The target was a DUF3305 domain-containing protein from Pseudomonadota, possibly a single domain of a longer chain. Its site combined a face of β-strands, where hydrophobic and charged side chains lay close together, with proline-containing loops and a short stretch of helix.

Target sequence: MEESSVTLAVIMERMRLANKWADHRWEAIGVVPQPDDAAPGEARVVVDERDRTHWLFPGFALRLRADEAEDYLLNVTAAEPRVFVVWRMDGELARPAWVTASYGSAARTLDAGEHVDGAPMPATLREWVEAFARAHYRPPEKKGRFAATRHA

Starting binder, a 72-residue minibinder: MSRRERRRREREEFERLAAEFERGMSRYAREAAERPGDVRVRAGGREYTWEEAIEVYIELLRTLRELRRRER

The predicted pose of the binder on its target:
């Protein structure tokens, strides 16, 4: 199986809400590339303001798999390429669980009822994802069961 | 000042600088996706474009890892 990866930190934003439905809202708002040997570690507050707090979670592998190349290509050719962040509440903290560049994986996860946010994809990541996807993408052949009886 | 003390001061300076990059990149992450040319990250008394800030930050983290490894 052919695979490639980069390591990311995830930025989670906790925003105070001015309505009476909830006190706060969490969102994965960004990813930042890290060295490939960065490891998961303690989350840390990097911005702490009256209405918002940003938490940095290090050490998430963004893995590319050859069998998802089409989903990566759909992502990086869209107007706003995304890194999808799956996260879960861990007590009072919204903690990222994993990341993906795959539209299909993200869509299935969201349909399963999990939290998924599309953080902006930095340009250097986009180039890497696109190169990988184009190297491994094979358009589906238009050979249904009729093609199996074709005369040579 | 010993070599060990000099390396410790250097590590602490890089840690402070890395934190400045983290704060700046976190603050502007959303804007950088929409208007990357309009974002400037300030760190160490200088301004960086979004892409420059990422490059410098990655190098700082690599340097810090090496310095910490040598202190063991």
């Amino acid at each position: 199986m052919e695979e490639s990866s980069v390591t990311l930190a995830v930025i989670m934003e906790r925003m105070r809400l001015a309505n009476k439905w909830a006190d706060h809202r969490w969102e994965a708002i960004g990813v930042v590339p890290q060295p490939d040997d960065a490891a998961p570690g303690e989350a840390r507050v990097v911005v702490d303001e009256r209405d918002r707090t940003h938490w940095l979670f290090p050490g998430f592998a963004l893995r590319l798999r050859a069998d998802e190349a089409e989903d990566y290509l759909l992502n990086v050719t869209a107007a706003e390429p995304r890194v999808f962040v799956v996260w879960r509440m861990d007590g009072e903290l919204a903690r990222p669980a994993w990341v993906t560049a795959s539209y299909g994986s993200a869509a299935r996860t969201l349909d399963a009822g999990e939290h998924v946010d599309g953080a902006p994809m930095p340009a250097t990541l986009r180039e890497w994802v696109e190169a990988f996807a184009r190297a491994h993408y094979r358009p589906p052949e238009k050979k249904g069961r009729f093609a199996a009886t074709r005369h040579a | 000042m010993s070599r060990r003390e000099r390396r410790r001061r250097e590590r602490e300076e890089f840690e402070r600088l890395a934190a400045e990059f983290e704060r700046g990149m976190s603050r502007y992450a959303r804007e950088a996706a929409e208007r990357p040319g309009d974002v400037r990250v300030r760190a160490g008394g200088r301004e960086y474009t979004w892409e420059e800030a990422i490059e410098v930050y990655i190098e700082l983290l690599r340097t810090l890892r090496e310095l910490r490894r040598r202190e063991r």

Two binder helices met the site. Helix 1 lay across the strands, near target I11, I29 and H54, while helix 2 followed the target from V32 to D37. All structures and changes in binding described here came from calculation, not experiment. Each candidate was compared with the reference, the best design up to that point, and mutations always refer to the binder.

The first candidate, Y57→D/I58→M, replaced residues resting on target V32 and P33. It was predicted to bind far worse, and no reliable pose emerged. Aspartate beside a valine may have been costly, since it sheds water reluctantly, but the mutations were not separated.

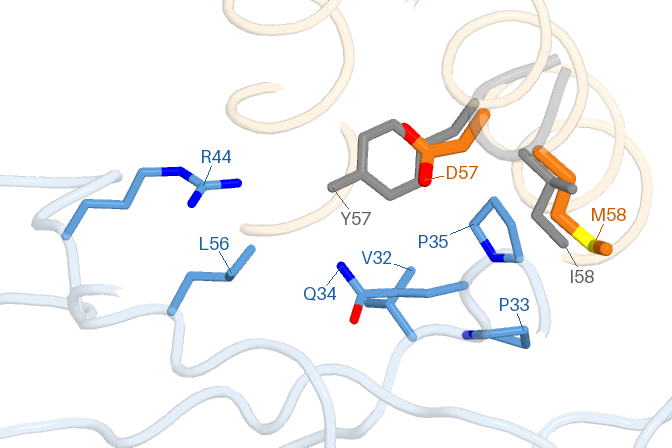
Y57→D/I58→M overlaid on the earlier pose near target V32 and P33, with old side chains gray, new ones orange and target residues blue. These views use one predicted model apiece and draw its polar contacts as dashes; the discussion ignores those that don't recur across predictions.

R27→L removed an arginine that paired with target E49 but also sat near the positive target R52. The calculation favored it, and it became the reference. Leucine packed against target V47, and binder I58 gained contact with target Q34 and P35. A hydrophobic contact free of repulsion was probably worth more than the compromised salt bridge.

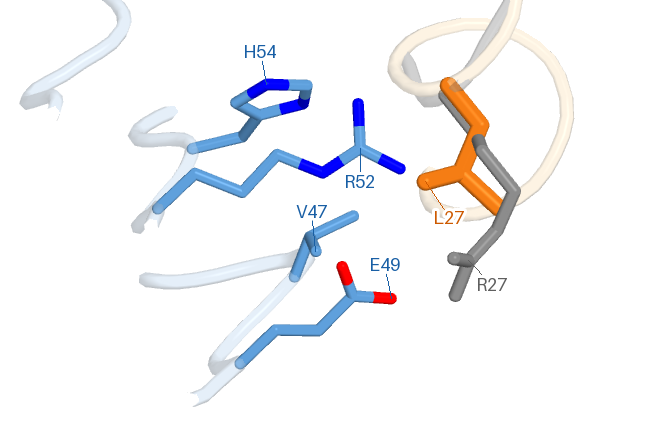
R27→L among target V47, E49, R52 and H54.

In A33→K/W50→F, the alanine had touched target P120, while the tryptophan had no consistent partner. The candidate ranked higher, and both mutations were carried forward. K33 formed a salt bridge with target E27 and lay against I29 and P120. F50 and binder I54 met target P122, and binder E51 hydrogen-bonded to the backbone of target A123. Either mutation could have driven the gain.

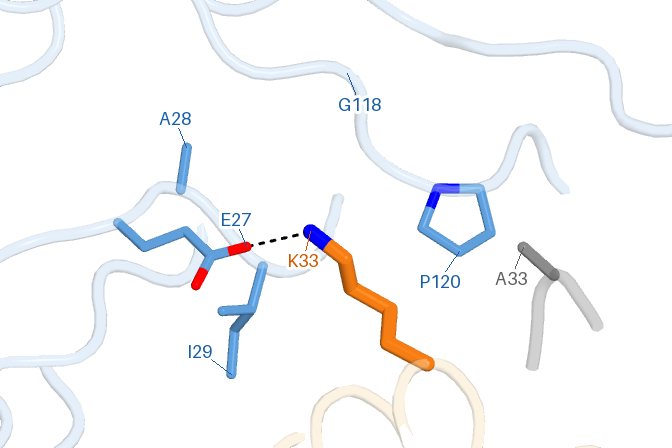
A33→K near target E27, I29 and P120, with the old binder overlaid on the new pose.

A29→F/R65→K altered an alanine against target I29 and an arginine that touched target D37 and A38, hydrogen-bonding to the D37 backbone. Computed binding fell sharply. The binder could not be placed with confidence, perhaps because the ring crowded a space that had fitted a methyl group.

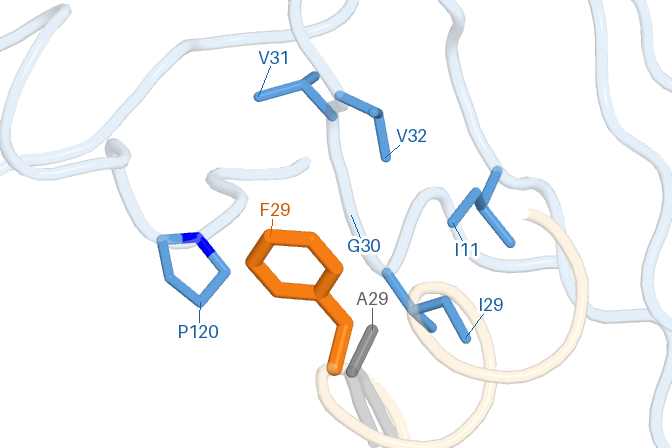
A29→F overlaid on the earlier pose near target I11, I29 and V32.

R30→W/R62→W exchanged two arginines. R30 had bridged target E13 and E27 and leaned on I29, while R62 had touched target P35 and paired with D37. This candidate ranked lower. The pose changed, leaving W30 without a steady partner and W62 on target E13, M15 and R52. Losing the charge pairs plausibly unseated the helices.

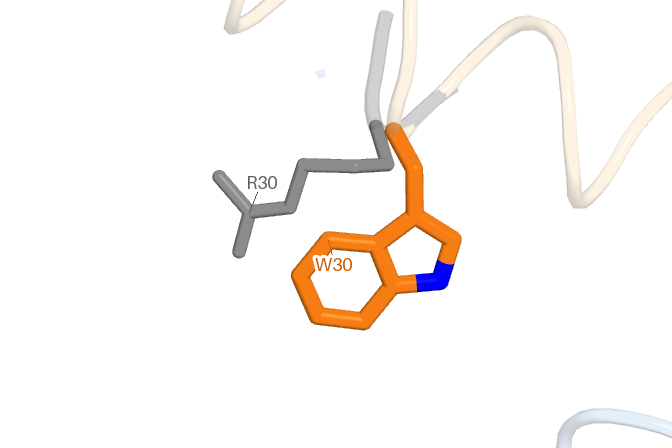
R30→W with the old binder overlaid on the new pose and no target residue near enough to draw.

E22→A/R30→Q changed that same R30 along with a glutamate that paired with target R44 and packed against V46 and L56. It was strongly disfavored by the calculation. In a different pose, A22 met target P122 and Q30 found no lasting contact, suggesting that the lost charges had helped to position helix 1.

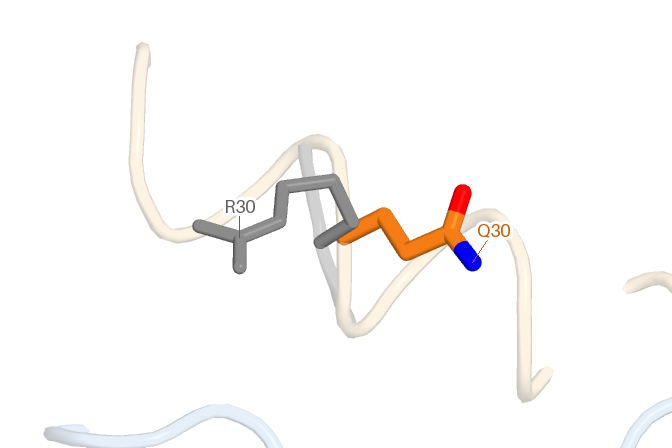
R30→Q with the old binder overlaid on the new pose and no target residue within drawing range.

L27→K/R30→K put lysines at the contacts with target V47 and with target E13 and E27. The prediction was for much weaker binding. Yet K30 kept both salt bridges, and K27 retained V47 while pairing with target E49. Binder R62 and R65 lost some hold on the target's D37 loop, but the contacts did not readily explain so large a drop.

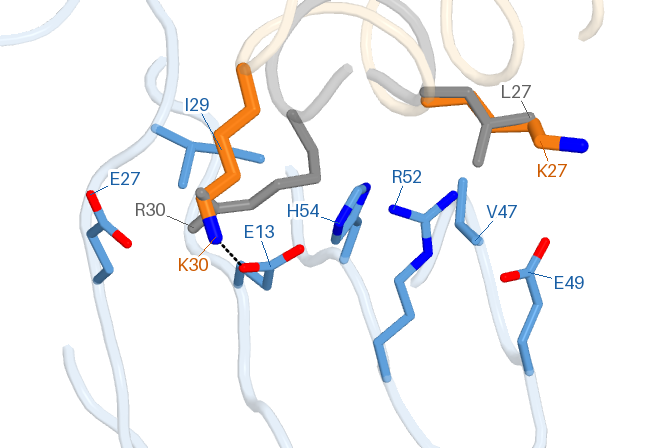
L27→K/R30→K beside target E13, E27, V47, E49 and R52.

R30→K/Y57→S paired the same lysine substitution with a change to the tyrosine on target V32. Computed binding went down. K30 bridged only target E13, and S57 made no steady contact. Both a lost charge pair and lost cover over the valine may have contributed.

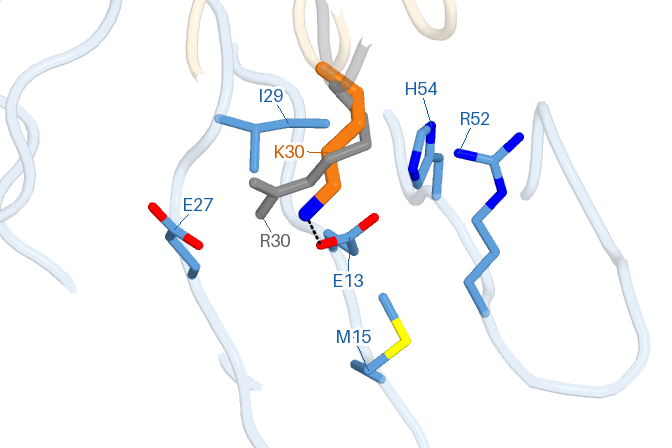
R30→K near target E13, E27 and I29.

R30→Y/I54→Y placed tyrosines at the arginine between the target glutamates and at an isoleucine touching target P33 and P122. It ranked far lower and gave no dependable pose. Lost charge at one position or added bulk at the other could have been responsible.

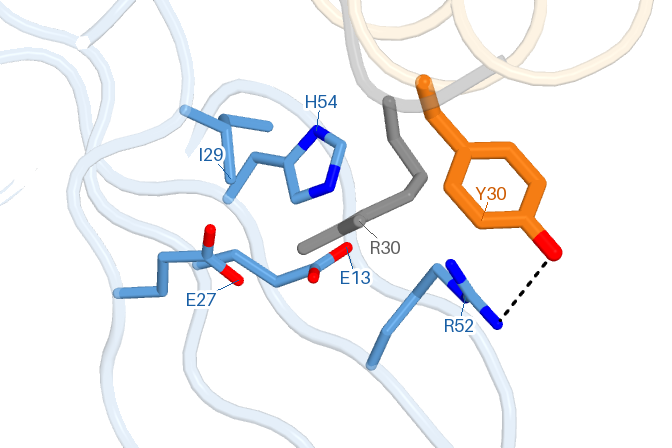
R30→Y with target E13, E27, I29 and R52.

E22→G/F50→M changed the partners of target R44 and P122. The pair was predicted to be severely damaging, with the binder's placement left uncertain. Glycine offers no salt bridge and tends to destabilize helices, while methionine lacks a flat ring to lay against proline, so either may have hurt.

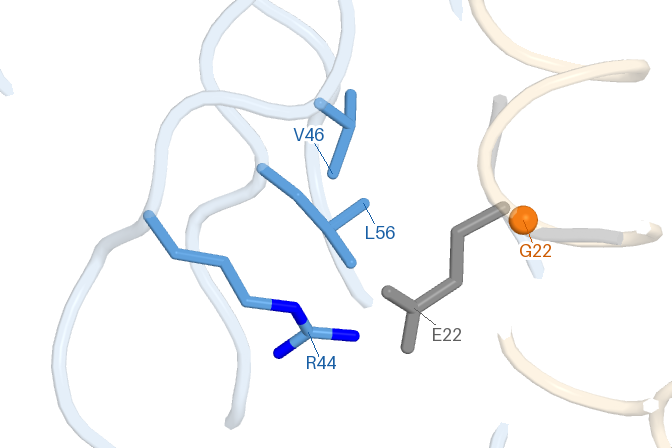
E22→G beside target R44, V46 and L56.

In L27→I/K33→L, the leucine had touched target V47, and the lysine target E27, I29 and P120. Predicted binding dropped steeply, and no trustworthy pose remained. Leucine at 33 could not supply the salt bridge, and β-branched isoleucine may have suited the helix less well.

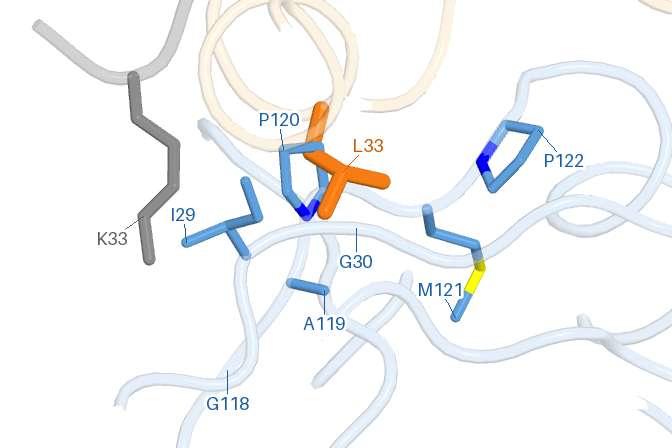
K33→L overlaid on the earlier pose near target I29 and P120.

E51→L/L61→M replaced the glutamate hydrogen-bonded to the backbone of target A123 and a leucine on target P35. The calculation heavily disfavored it and settled on no clear pose. A leucine side chain cannot make that hydrogen bond, one possible cause, although the methionine's share was unknown.

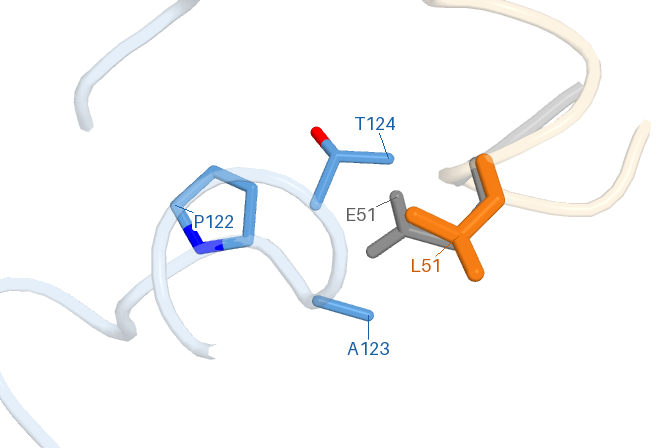
E51→L overlaid on the earlier pose beside target P122, A123 and T124.

E22→K/F50→L returned to the residues facing target R44 and P122. It was predicted to bind far worse, again without a credible pose. In the reference arrangement, lysine would have faced a like charge at R44, and leucine would have removed the aromatic contact with the proline.

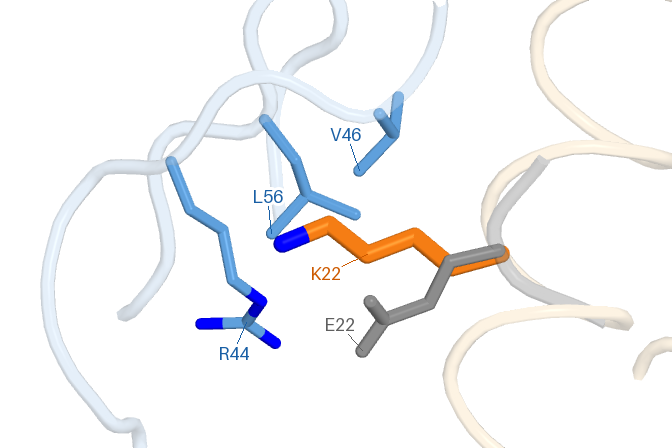
E22→K overlaid on the earlier pose near target R44, V46 and L56.

A29→F alone enlarged the alanine touching target I29. It ranked much lower. The binder took another pose, with F29 on target I11, V46 and L56, so the ring apparently did not fit the existing arrangement. This mutation could by itself have accounted for the drop seen with A29→F/R65→K.

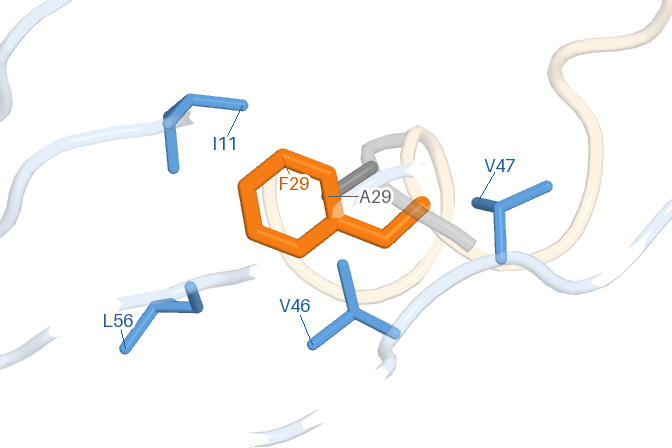
A29→F near target I11, V46, V47 and L56, with the old binder overlaid on the new pose.

E22→V singled out the glutamate contacting target R44, V46 and L56. The mutation was predicted to be damaging. Valine kept both hydrophobic contacts but lost the salt bridge, and binder R62 also lost its pairing with target D37. Packing alone seemed unable to replace the negative charge.

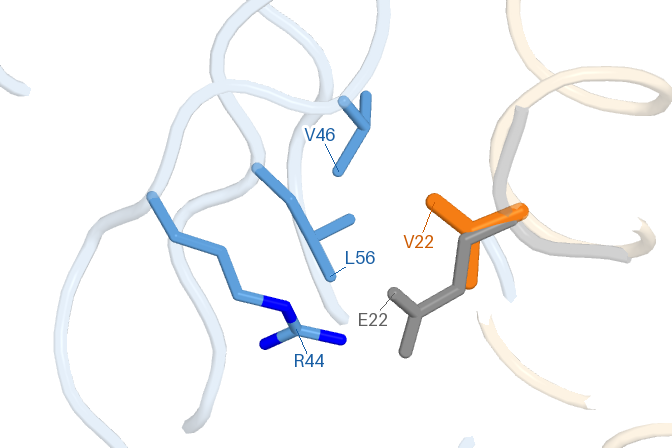
E22→V facing target R44, V46 and L56.

A29→F/I58→N changed the alanine on target I29 together with an isoleucine on target P35. Computed binding went up, and this candidate became the reference. F29 nestled among target I11, I29, G30 and V32, while N58 hydrogen-bonded to the backbone of target P33 and touched Q34 and P35. Binder R30 left target E27 and I29 for a position beside R52.

Since phenylalanine alone had been disfavored, its effect depended on position 58. The new hydrogen bond may have held the binder in a position where the ring could fit. Asparagine was never tested alone, so the gain belonged to the pair.

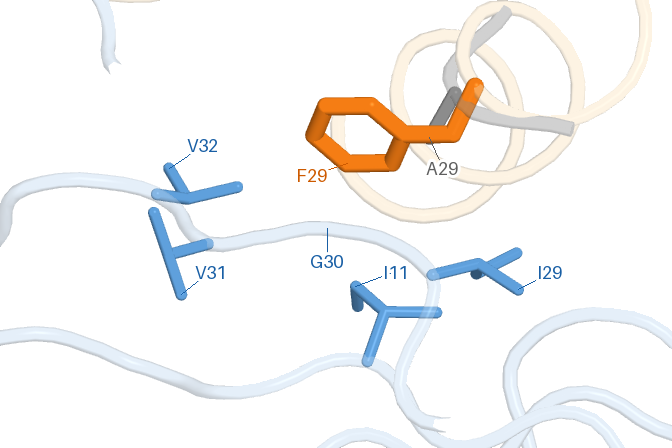
A29→F among target I11, I29, G30 and V32.

S26→A/R65→K altered a serine hydrogen-bonded to target H54 and an arginine paired with target D37. It was predicted to be tolerated, ranking about level, and the reference was retained. A26 still touched H54, and K65 kept the salt bridge while bonding to the D37 backbone. The serine hydroxyl appeared dispensable, unless the lysine made up for its loss.

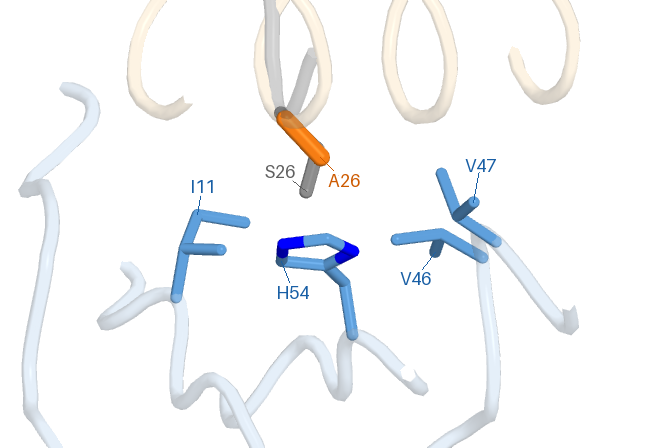
S26→A near target I11, V46, V47 and H54.

In A19→F/R30→S, the alanine had no regular partner, while the arginine now paired with target E49 and lay against R52. This candidate was strongly disfavored by the calculation. The pose changed, and neither new residue made a steady contact. Removing the arginine was a likely cause, though an effect of F19 could not be excluded.

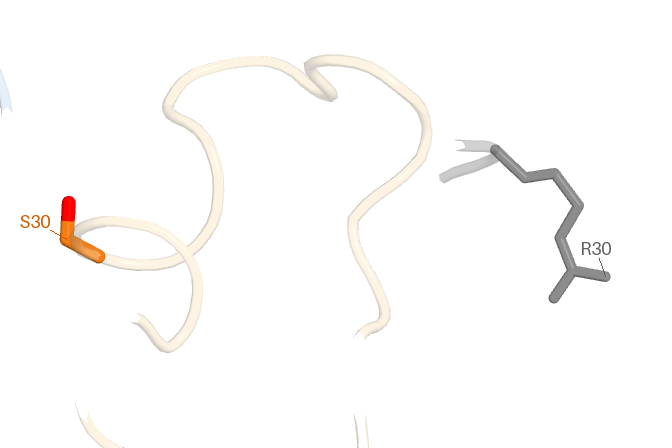
R30→S with the old binder overlaid on the new pose and no target residue close enough to show.

S26→A/E51→D changed the hydrogen-bonding partners of target H54 and A123. Computed binding went down sharply. A26 remained on H54, but D51 only grazed target A123 and T124. Because S26→A had been tolerated alongside R65→K, suspicion fell on aspartate, probably one methylene too short to reach the backbone.

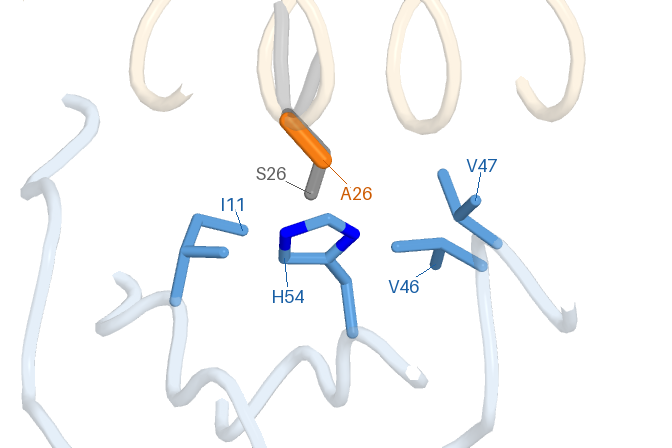
S26→A with neighboring target I11, V47 and H54.

The best design overall carried R27→L/A29→F/A33→K/W50→F/I58→N. It was predicted to bind far better than the starting binder, with a confidently modelled interface.

Final sequence: MSRRERRRREREEFERLAAEFERGMSLYFREAKERPGDVRVRAGGREYTFEEAIEVYNELLRTLRELRRRER

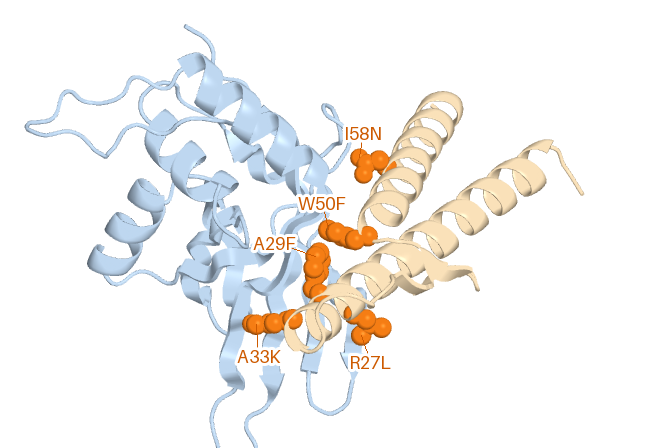
The final complex, with the target pale blue, the binder pale orange and side chains that differ from the start as orange spheres.

On binder helix 1, the predictions favored hydrophobic contacts flanked by matched charges. Leucine at 27 covered target V47, and phenylalanine at 29 filled the patch around target I11, I29 and V32, provided asparagine at 58 accompanied it. Glutamate at 22 paired with target R44, lysine at 33 with target E27, and arginine at 30 with target E49. Every candidate replacing R30 ranked lower, although each carried a second mutation.

On helix 2, the favored design placed F50 and I54 on target P122, Y57 on target V32, and L61 and R62 on target P35, with E51 and N58 hydrogen-bonding to the target backbone. Position 65 accepted either arginine or lysine opposite target D37, in a candidate that also had alanine at 26. The calculations argued against removing the charges at 22 and 30, putting a positive residue at 27, shortening E51, stripping the ring from 50 or 57, or enlarging 29 on its own, with most of these cautions inferred from paired mutations.